Nanobody mutations against UPF0235 protein A2X36_14410

The target was UPF0235 protein A2X36_14410, from unclassified Elusimicrobiota.

Target sequence: MTGVPPRIEAAVFLKLRVHPGSKKDSIAKTGPDRYEISVRAPAENGRANAACLDLLGRELGVPPRSIRLIKGGKSPSKIVEVLQR

Starting nanobody, numbered sequentially along the chain: QVQLVESGGGLVQAGGSLRLSCAASRRSDSISWMAWFRQAPGKEREFVAKINMVVGPTTYGDSVKGRFTISRDNAEYLVYLQMDSLKPEDTAVYYCAARRTGGGRVEPSAFDYWGQGTQVTVSS

All structures and outcomes here were computed predictions, and none was tested by experiment.

Mutant 1. Pro57→Thr altered CDR2 of the starting binder, which could not be placed reliably on the target, so the proline had no known contacts. The Pro57→Thr form was predicted to grip the target far more tightly and became the working design, the basis for further mutation and comparison. Thr57 hydrogen-bonded to the backbone of target Leu60, at the end of a helix, and rested against Gly61. Unlike proline, threonine can donate hydrogen bonds, which probably helped anchor the loop.

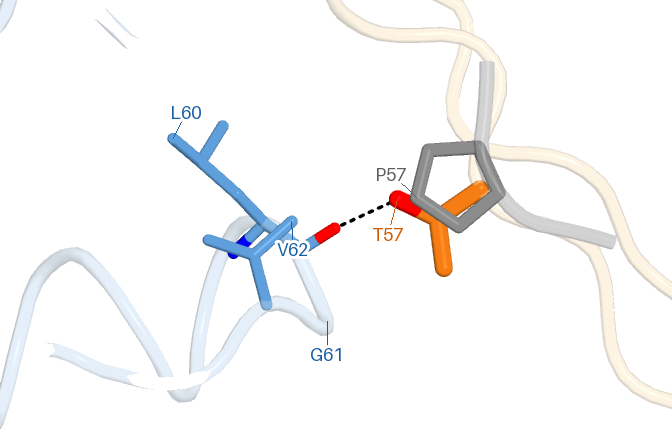
Pro57→Thr beside target Leu60, Gly61 and Val62, with the old side chain in gray, the new one in orange and target residues in blue. Only one of the repeated predictions is pictured each time, with dashes for its possible hydrogen bonds; the discussion ignores those that don't recur across predictions.

Mutant 2. Ser32→Gly removed a CDR1 side chain that only grazed target Lys29 and Glu59. Predicted affinity was about the same, and the serine stayed. Gly32 still brushed Lys29, and the serine had apparently contributed little in this pose.

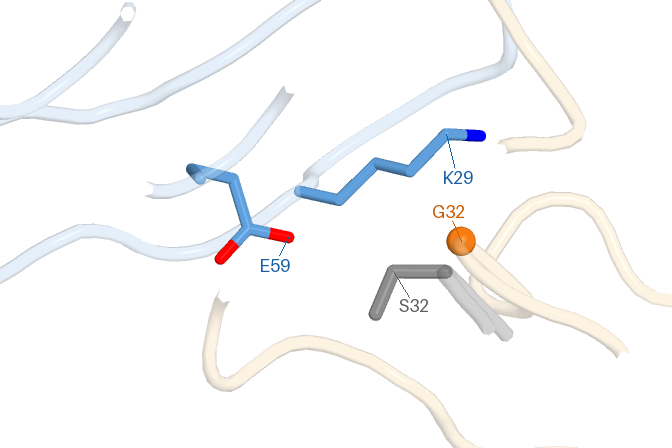
Ser32→Gly with target Lys29 and Glu59.

Mutant 3. Val54→Ser replaced a CDR2 residue that lay against target Lys29 and Leu60. This binder outperformed the working design in predicted binding and took its place. The pose shifted, and Ser54 sat against Tyr35, on a target strand, and hydrogen-bonded to it. A small hydroxyl side chain seemed to suit this spot better than a branched hydrocarbon, though the new pose may also have contributed.

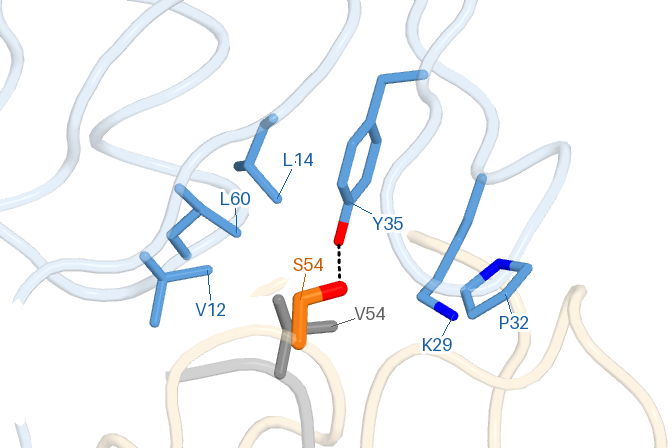
Val54→Ser among target Leu14, Lys29, Tyr35 and Leu60.

Mutant 4. Ser28→Ala/Val106→Thr/Phe111→Tyr changed one CDR1 residue and two in CDR3, none in steady contact with the target. The combination was expected to improve binding, and all three mutations were carried forward. The new residues also stayed off the target, but binder Thr101 gained contact with target Lys29. An indirect effect on loop shape was plausible, and no single mutation could be credited.

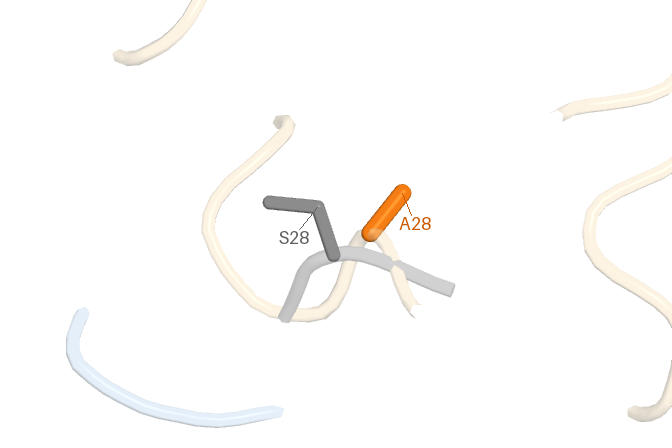
Ser28→Ala, with the old binder laid onto the new pose and no target residue near enough to draw.

Mutant 5. Met53→Ile changed a CDR2 residue that had no lasting contact with the target. Predicted affinity stood above that of the working design, and the mutation was kept. Ile53 made no steady contact either, but binder Trp33 gained a hydrogen bond to target Glu59. The stiffer, β-branched isoleucine may have helped position the neighbouring loops.

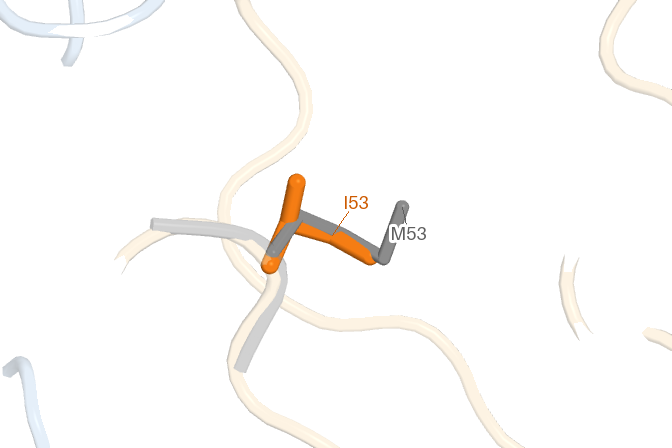
Ser54's neighbour in the binder, mutated Met53→Ile, with no target residue near enough to draw.

Mutant 6. Ser54→Val/Thr57→Asn/Gly103→Ala altered three hydrogen-bonding residues. Ser54 had bonded to target Tyr35, Thr57 to the Leu60 backbone, and Gly103 in CDR3, through its own backbone, to Glu59. Following these mutations, the target was predicted to be bound far worse, and they were dropped. Val54 lay against target Leu14, Lys29 and Leu60, Asn57 bonded to the Gly61 backbone, and Ala103 only skimmed Arg58 and Glu59. Binder Thr101 traded its backbone partner, target Ile27, for Lys29, and the Trp33 bond to Glu59 was lost. Restoring valine probably cost something, given mutant 3, but the three effects could not be separated.

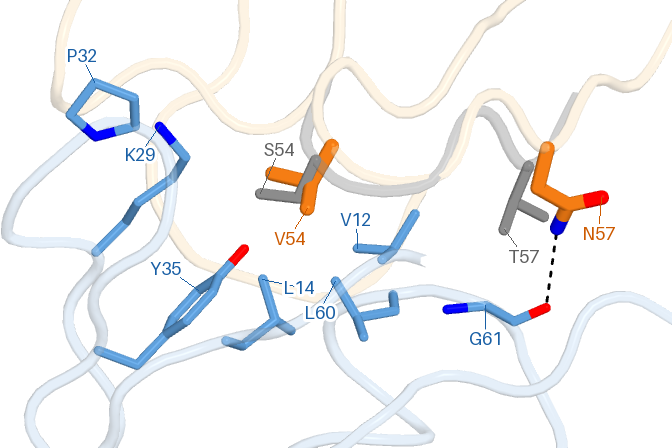
Ser54→Val/Thr57→Asn near target Leu14, Lys29, Tyr35, Leu60 and Gly61.

Mutant 7. Ser109→Glu put a negative charge at a CDR3 position with no steady target contact. The Ser109→Glu form was predicted to hold the target about as tightly and was not adopted. Glu109 also found no partner, which probably explained why the charge mattered so little.

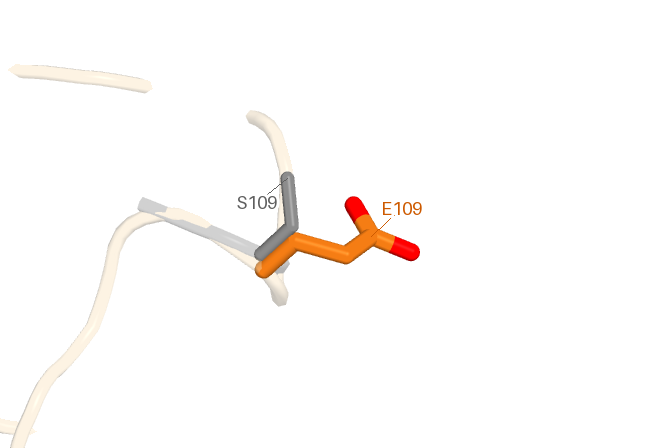
Ser109→Glu, with no target residue near enough to draw.

Mutant 8. Asp29→Arg reversed the charge of a CDR1 residue that touched target Gly31 and Pro32 and hydrogen-bonded through its backbone to target Lys29. The result was a loss of predicted affinity, so aspartate stayed. Arg29 kept only the Pro32 contact. Binder Ser54 gained a bond to Lys29, but Trp33 lost its bond to Glu59. A long, positive side chain may have been unwelcome so near the target's lysine.

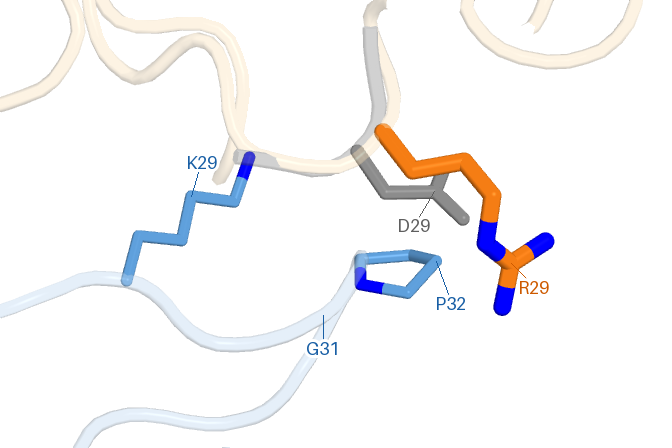
Asp29→Arg with target Lys29, Gly31 and Pro32.

Mutant 9. Val55→Met lengthened a CDR2 side chain nestled among target Val12, Leu60 and Val82, at a position whose backbone hydrogen-bonded to Gln84. This binder fell far short of the working design in predicted binding and was set aside. Met55 touched the same hydrophobic residues, but the Gln84 bond was gone. The longer side chain may have fitted only by pushing the loop's backbone out of place.

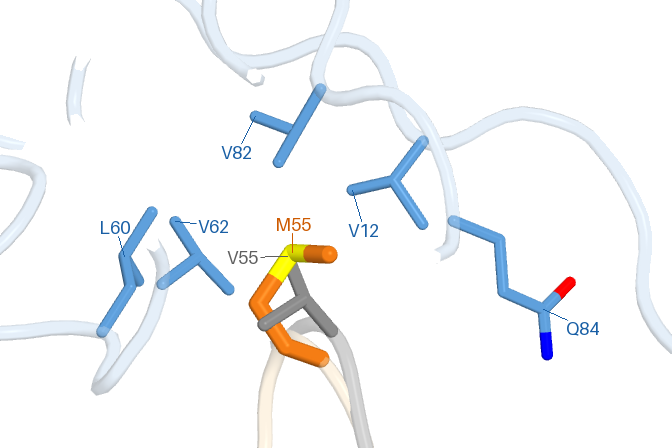
Val55→Met among target Val12, Leu60, Val62, Val82 and Gln84.

Mutant 10. Asp29→Ser/Ser30→Ala/Ser54→Tyr changed two CDR1 residues and one in CDR2. Binder Asp29 had engaged target Lys29, Gly31 and Pro32, Ser30 had just reached Lys29, and Ser54 had bonded to Tyr35. The set was expected to weaken binding greatly and was discarded. The binder could no longer be placed reliably, so no new contacts could be read. Crowding by the large ring at position 54 was one possible cause, but it was not tested alone.

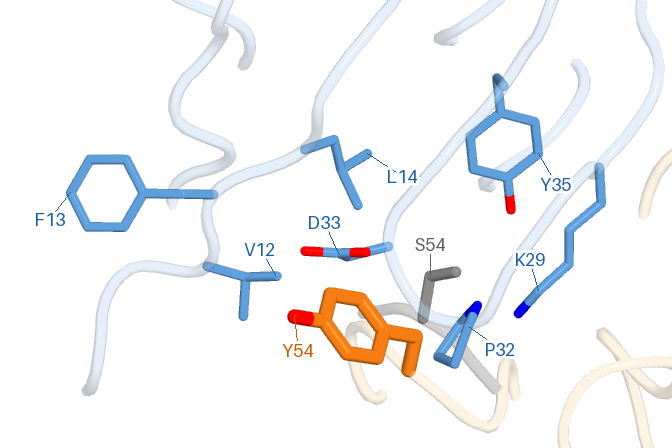
Ser54→Tyr near target Leu14, Lys29, Pro32 and Tyr35.

Mutant 11. Thr101→His replaced a CDR3 residue that hydrogen-bonded to the backbone of target Ile27 and fitted against Ile27, Ala28, Lys29 and Glu59. Predicted affinity stood below that of the working design, which was retained. His101 touched only Ala28, and the bond from binder Trp33 to Glu59 disappeared. The ring was probably too bulky for the space between the target's strand and helix.

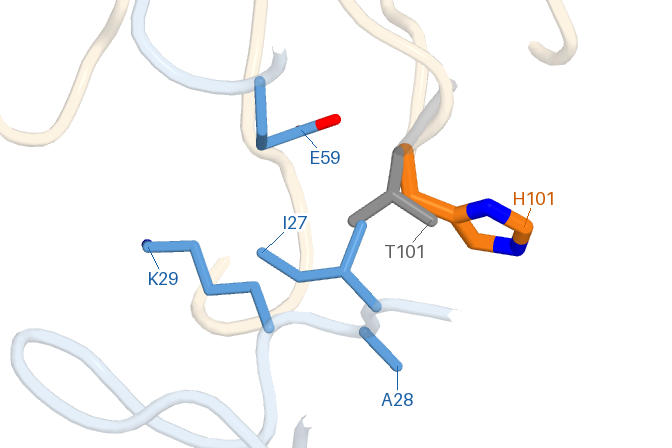
Thr101→His with target Ile27, Ala28, Lys29 and Glu59.

Mutant 12. Thr101→Arg put a long, positive side chain in place of the same threonine, between target residues Ile27 to Lys29 and Glu59. With this mutation, the target was predicted to be bound far worse, and threonine again stayed. Arg101 made only glancing contact with Ile27, Ala28 and Glu59, with no salt bridge to the glutamate, and binder Trp33 lost its Glu59 bond. As with histidine, a short hydroxyl-bearing residue seemed the better fit.

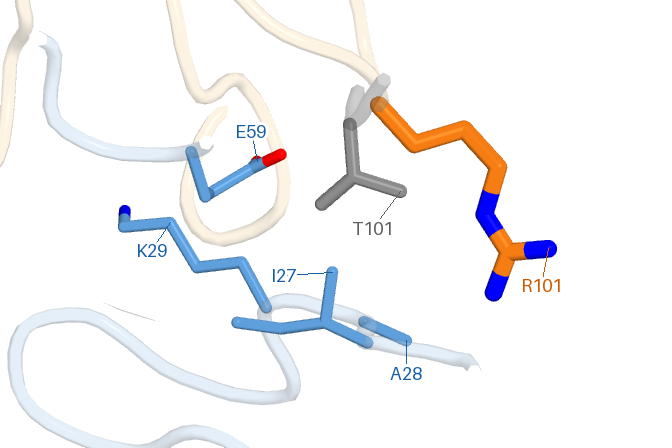
Thr101→Arg with target Ile27, Ala28, Lys29 and Glu59.

Mutant 13. Thr57→Arg replaced the CDR2 threonine that bonded to the target's Leu60 backbone and touched Gly61. The Thr57→Arg form was predicted to grip the target about as tightly and was not taken forward. Arg57 bonded to the Gly61 backbone instead. The position apparently accepted quite different side chains if they could reach the backbone at the end of the helix.

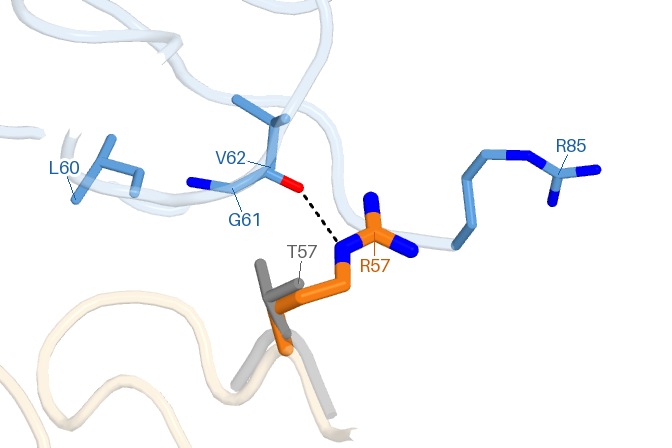
Thr57→Arg near target Leu60, Gly61, Val62 and Arg85.

Mutant 14. Trp33→Tyr shrank a CDR1 aromatic that lay against target Glu59 and Leu60 and hydrogen-bonded to both the side chain and backbone of Glu59. The mutant showed a large loss of predicted affinity and was dropped. Tyr33 bonded to the backbones of Glu59 and Leu60 but no longer lay snugly against them, and binder Thr57 lost contact with Gly61. Hydrogen bonds alone did not seem to replace the broad indole surface.

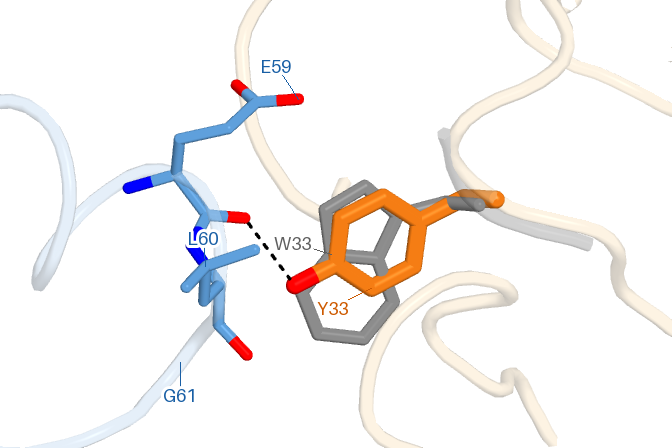
Trp33→Tyr with target Glu59, Leu60 and Gly61.

Mutant 15. Gly103→Val added a branched side chain where the CDR3 backbone hydrogen-bonded to target Glu59. This binder underperformed the working design in predicted binding, so glycine stayed. Val103 leaned on target Arg58, but its Glu59 bond was lost, as was that of binder Trp33. Binder Thr101 also lost its Ile27 bond and Lys29 contact. Glycine probably allowed a close approach or backbone shape that a side chain disrupted, consistent with the alanine in mutant 6.

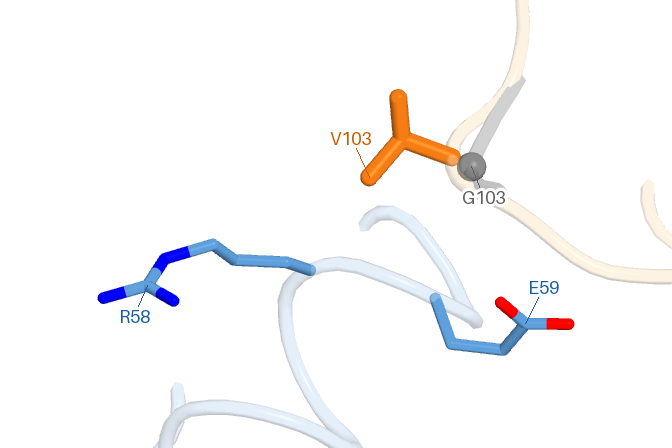
Gly103→Val beside target Arg58 and Glu59.

Mutant 16. Asn52→Ser shortened a CDR2 residue that rested on target Leu60. The mutation was expected to weaken binding greatly and was not kept. Ser52 scarcely reached Leu60, binder Trp33 lost its Glu59 bond, and Thr101 lost contact with Lys29. Asparagine may have both filled space over the leucine and supported the binder residues around it.

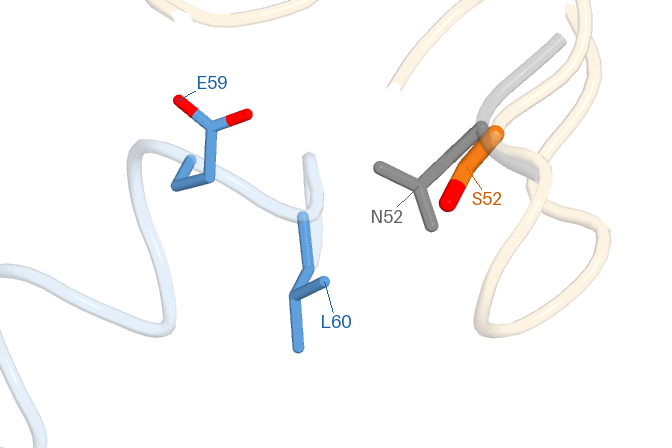
Asn52→Ser with target Glu59 and Leu60.

Mutant 17. Ser30→Gly/Val55→Ile/Gly103→Asp changed one residue in each CDR. Ser30 had grazed target Lys29, Val55 had engaged Val12, Leu60, Val82 and Gln84, and Gly103 had bonded to Glu59. Predicted affinity stood far below that of the working design, which remained in place. Gly30 and Ile55 kept their predecessors' contacts, whereas Asp103 only brushed Arg58 and Glu59. Binder Asp29 lost contact with target Gly31, Thr101 with Ala28, and Trp33 lost its Glu59 bond. An acid beside the target's glutamate was the likeliest cause, though it was not isolated.

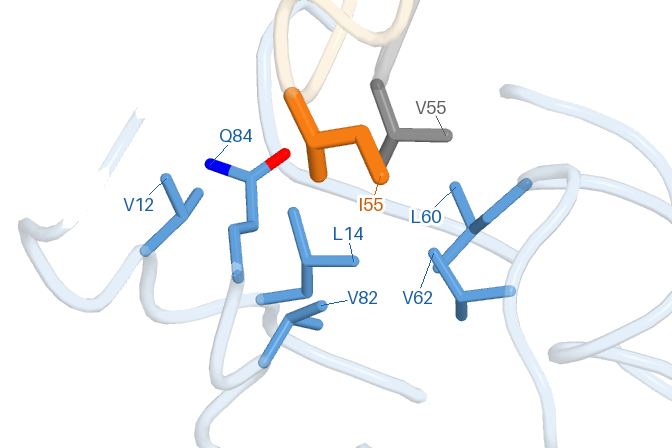
Val55→Ile among target Val12, Leu14, Leu60, Val82 and Gln84.

The best design overall was mutant 5, carrying Ser28→Ala/Met53→Ile/Val54→Ser/Pro57→Thr/Val106→Thr/Phe111→Tyr. It was predicted to bind far better than the starting nanobody, and its interface was modelled with confidence.

Final sequence: QVQLVESGGGLVQAGGSLRLSCAASRRADSISWMAWFRQAPGKEREFVAKINISVGTTTYGDSVKGRFTISRDNAEYLVYLQMDSLKPEDTAVYYCAARRTGGGRTEPSAYDYWGQGTQVTVSS

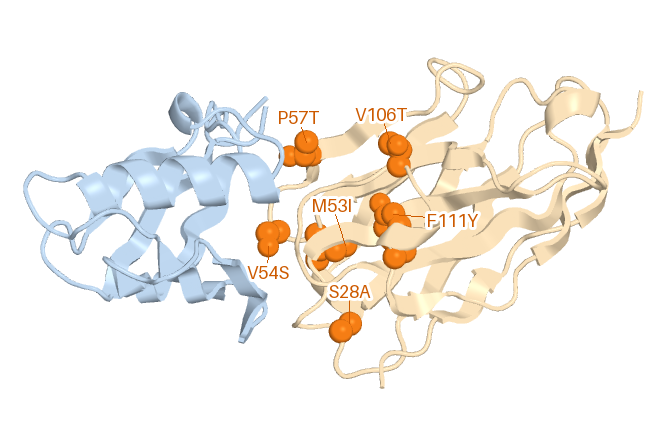
The whole final complex, with the target in pale blue, the binder in pale orange and the side chains that differ from the start as orange spheres.

The predictions favored a binder that surrounded target Glu59 and Leu60 at the end of the helix. Binder Trp33 supplied a broad aromatic face and hydrogen bonds, and Asn52 covered Leu60. Glu59 also bonded to the backbones of Gly102 and Gly103 and to Ser32, although that serine had been dispensable before the pose shifted. Position 57 did best with a donor, threonine or arginine, that reached the backbone of target Leu60 or Gly61.

On the neighbouring strands, the predictions favored compact side chains. Binder Val55 suited the hydrophobic patch of target Val12, Leu60 and Val82 while keeping its backbone bond to Gln84. Small hydroxyl residues suited position 54, against target Tyr35, and position 101, against the Ile27 backbone. The backbones of binder Asp29 and Ile31 held target Lys29. Mutations away from the contact surface, such as Met53→Ile, could also improve predicted binding.

The predictions argued against proline at binder position 57, arginine at 29, methionine at 55, bulky residues at 101, a side chain at 103, and smaller residues at 33 or 52. Many of the mutants predicted to bind more weakly lost the Trp33 bond to target Glu59 even when the mutation lay elsewhere, which made that bond a useful sign of a well-seated binder.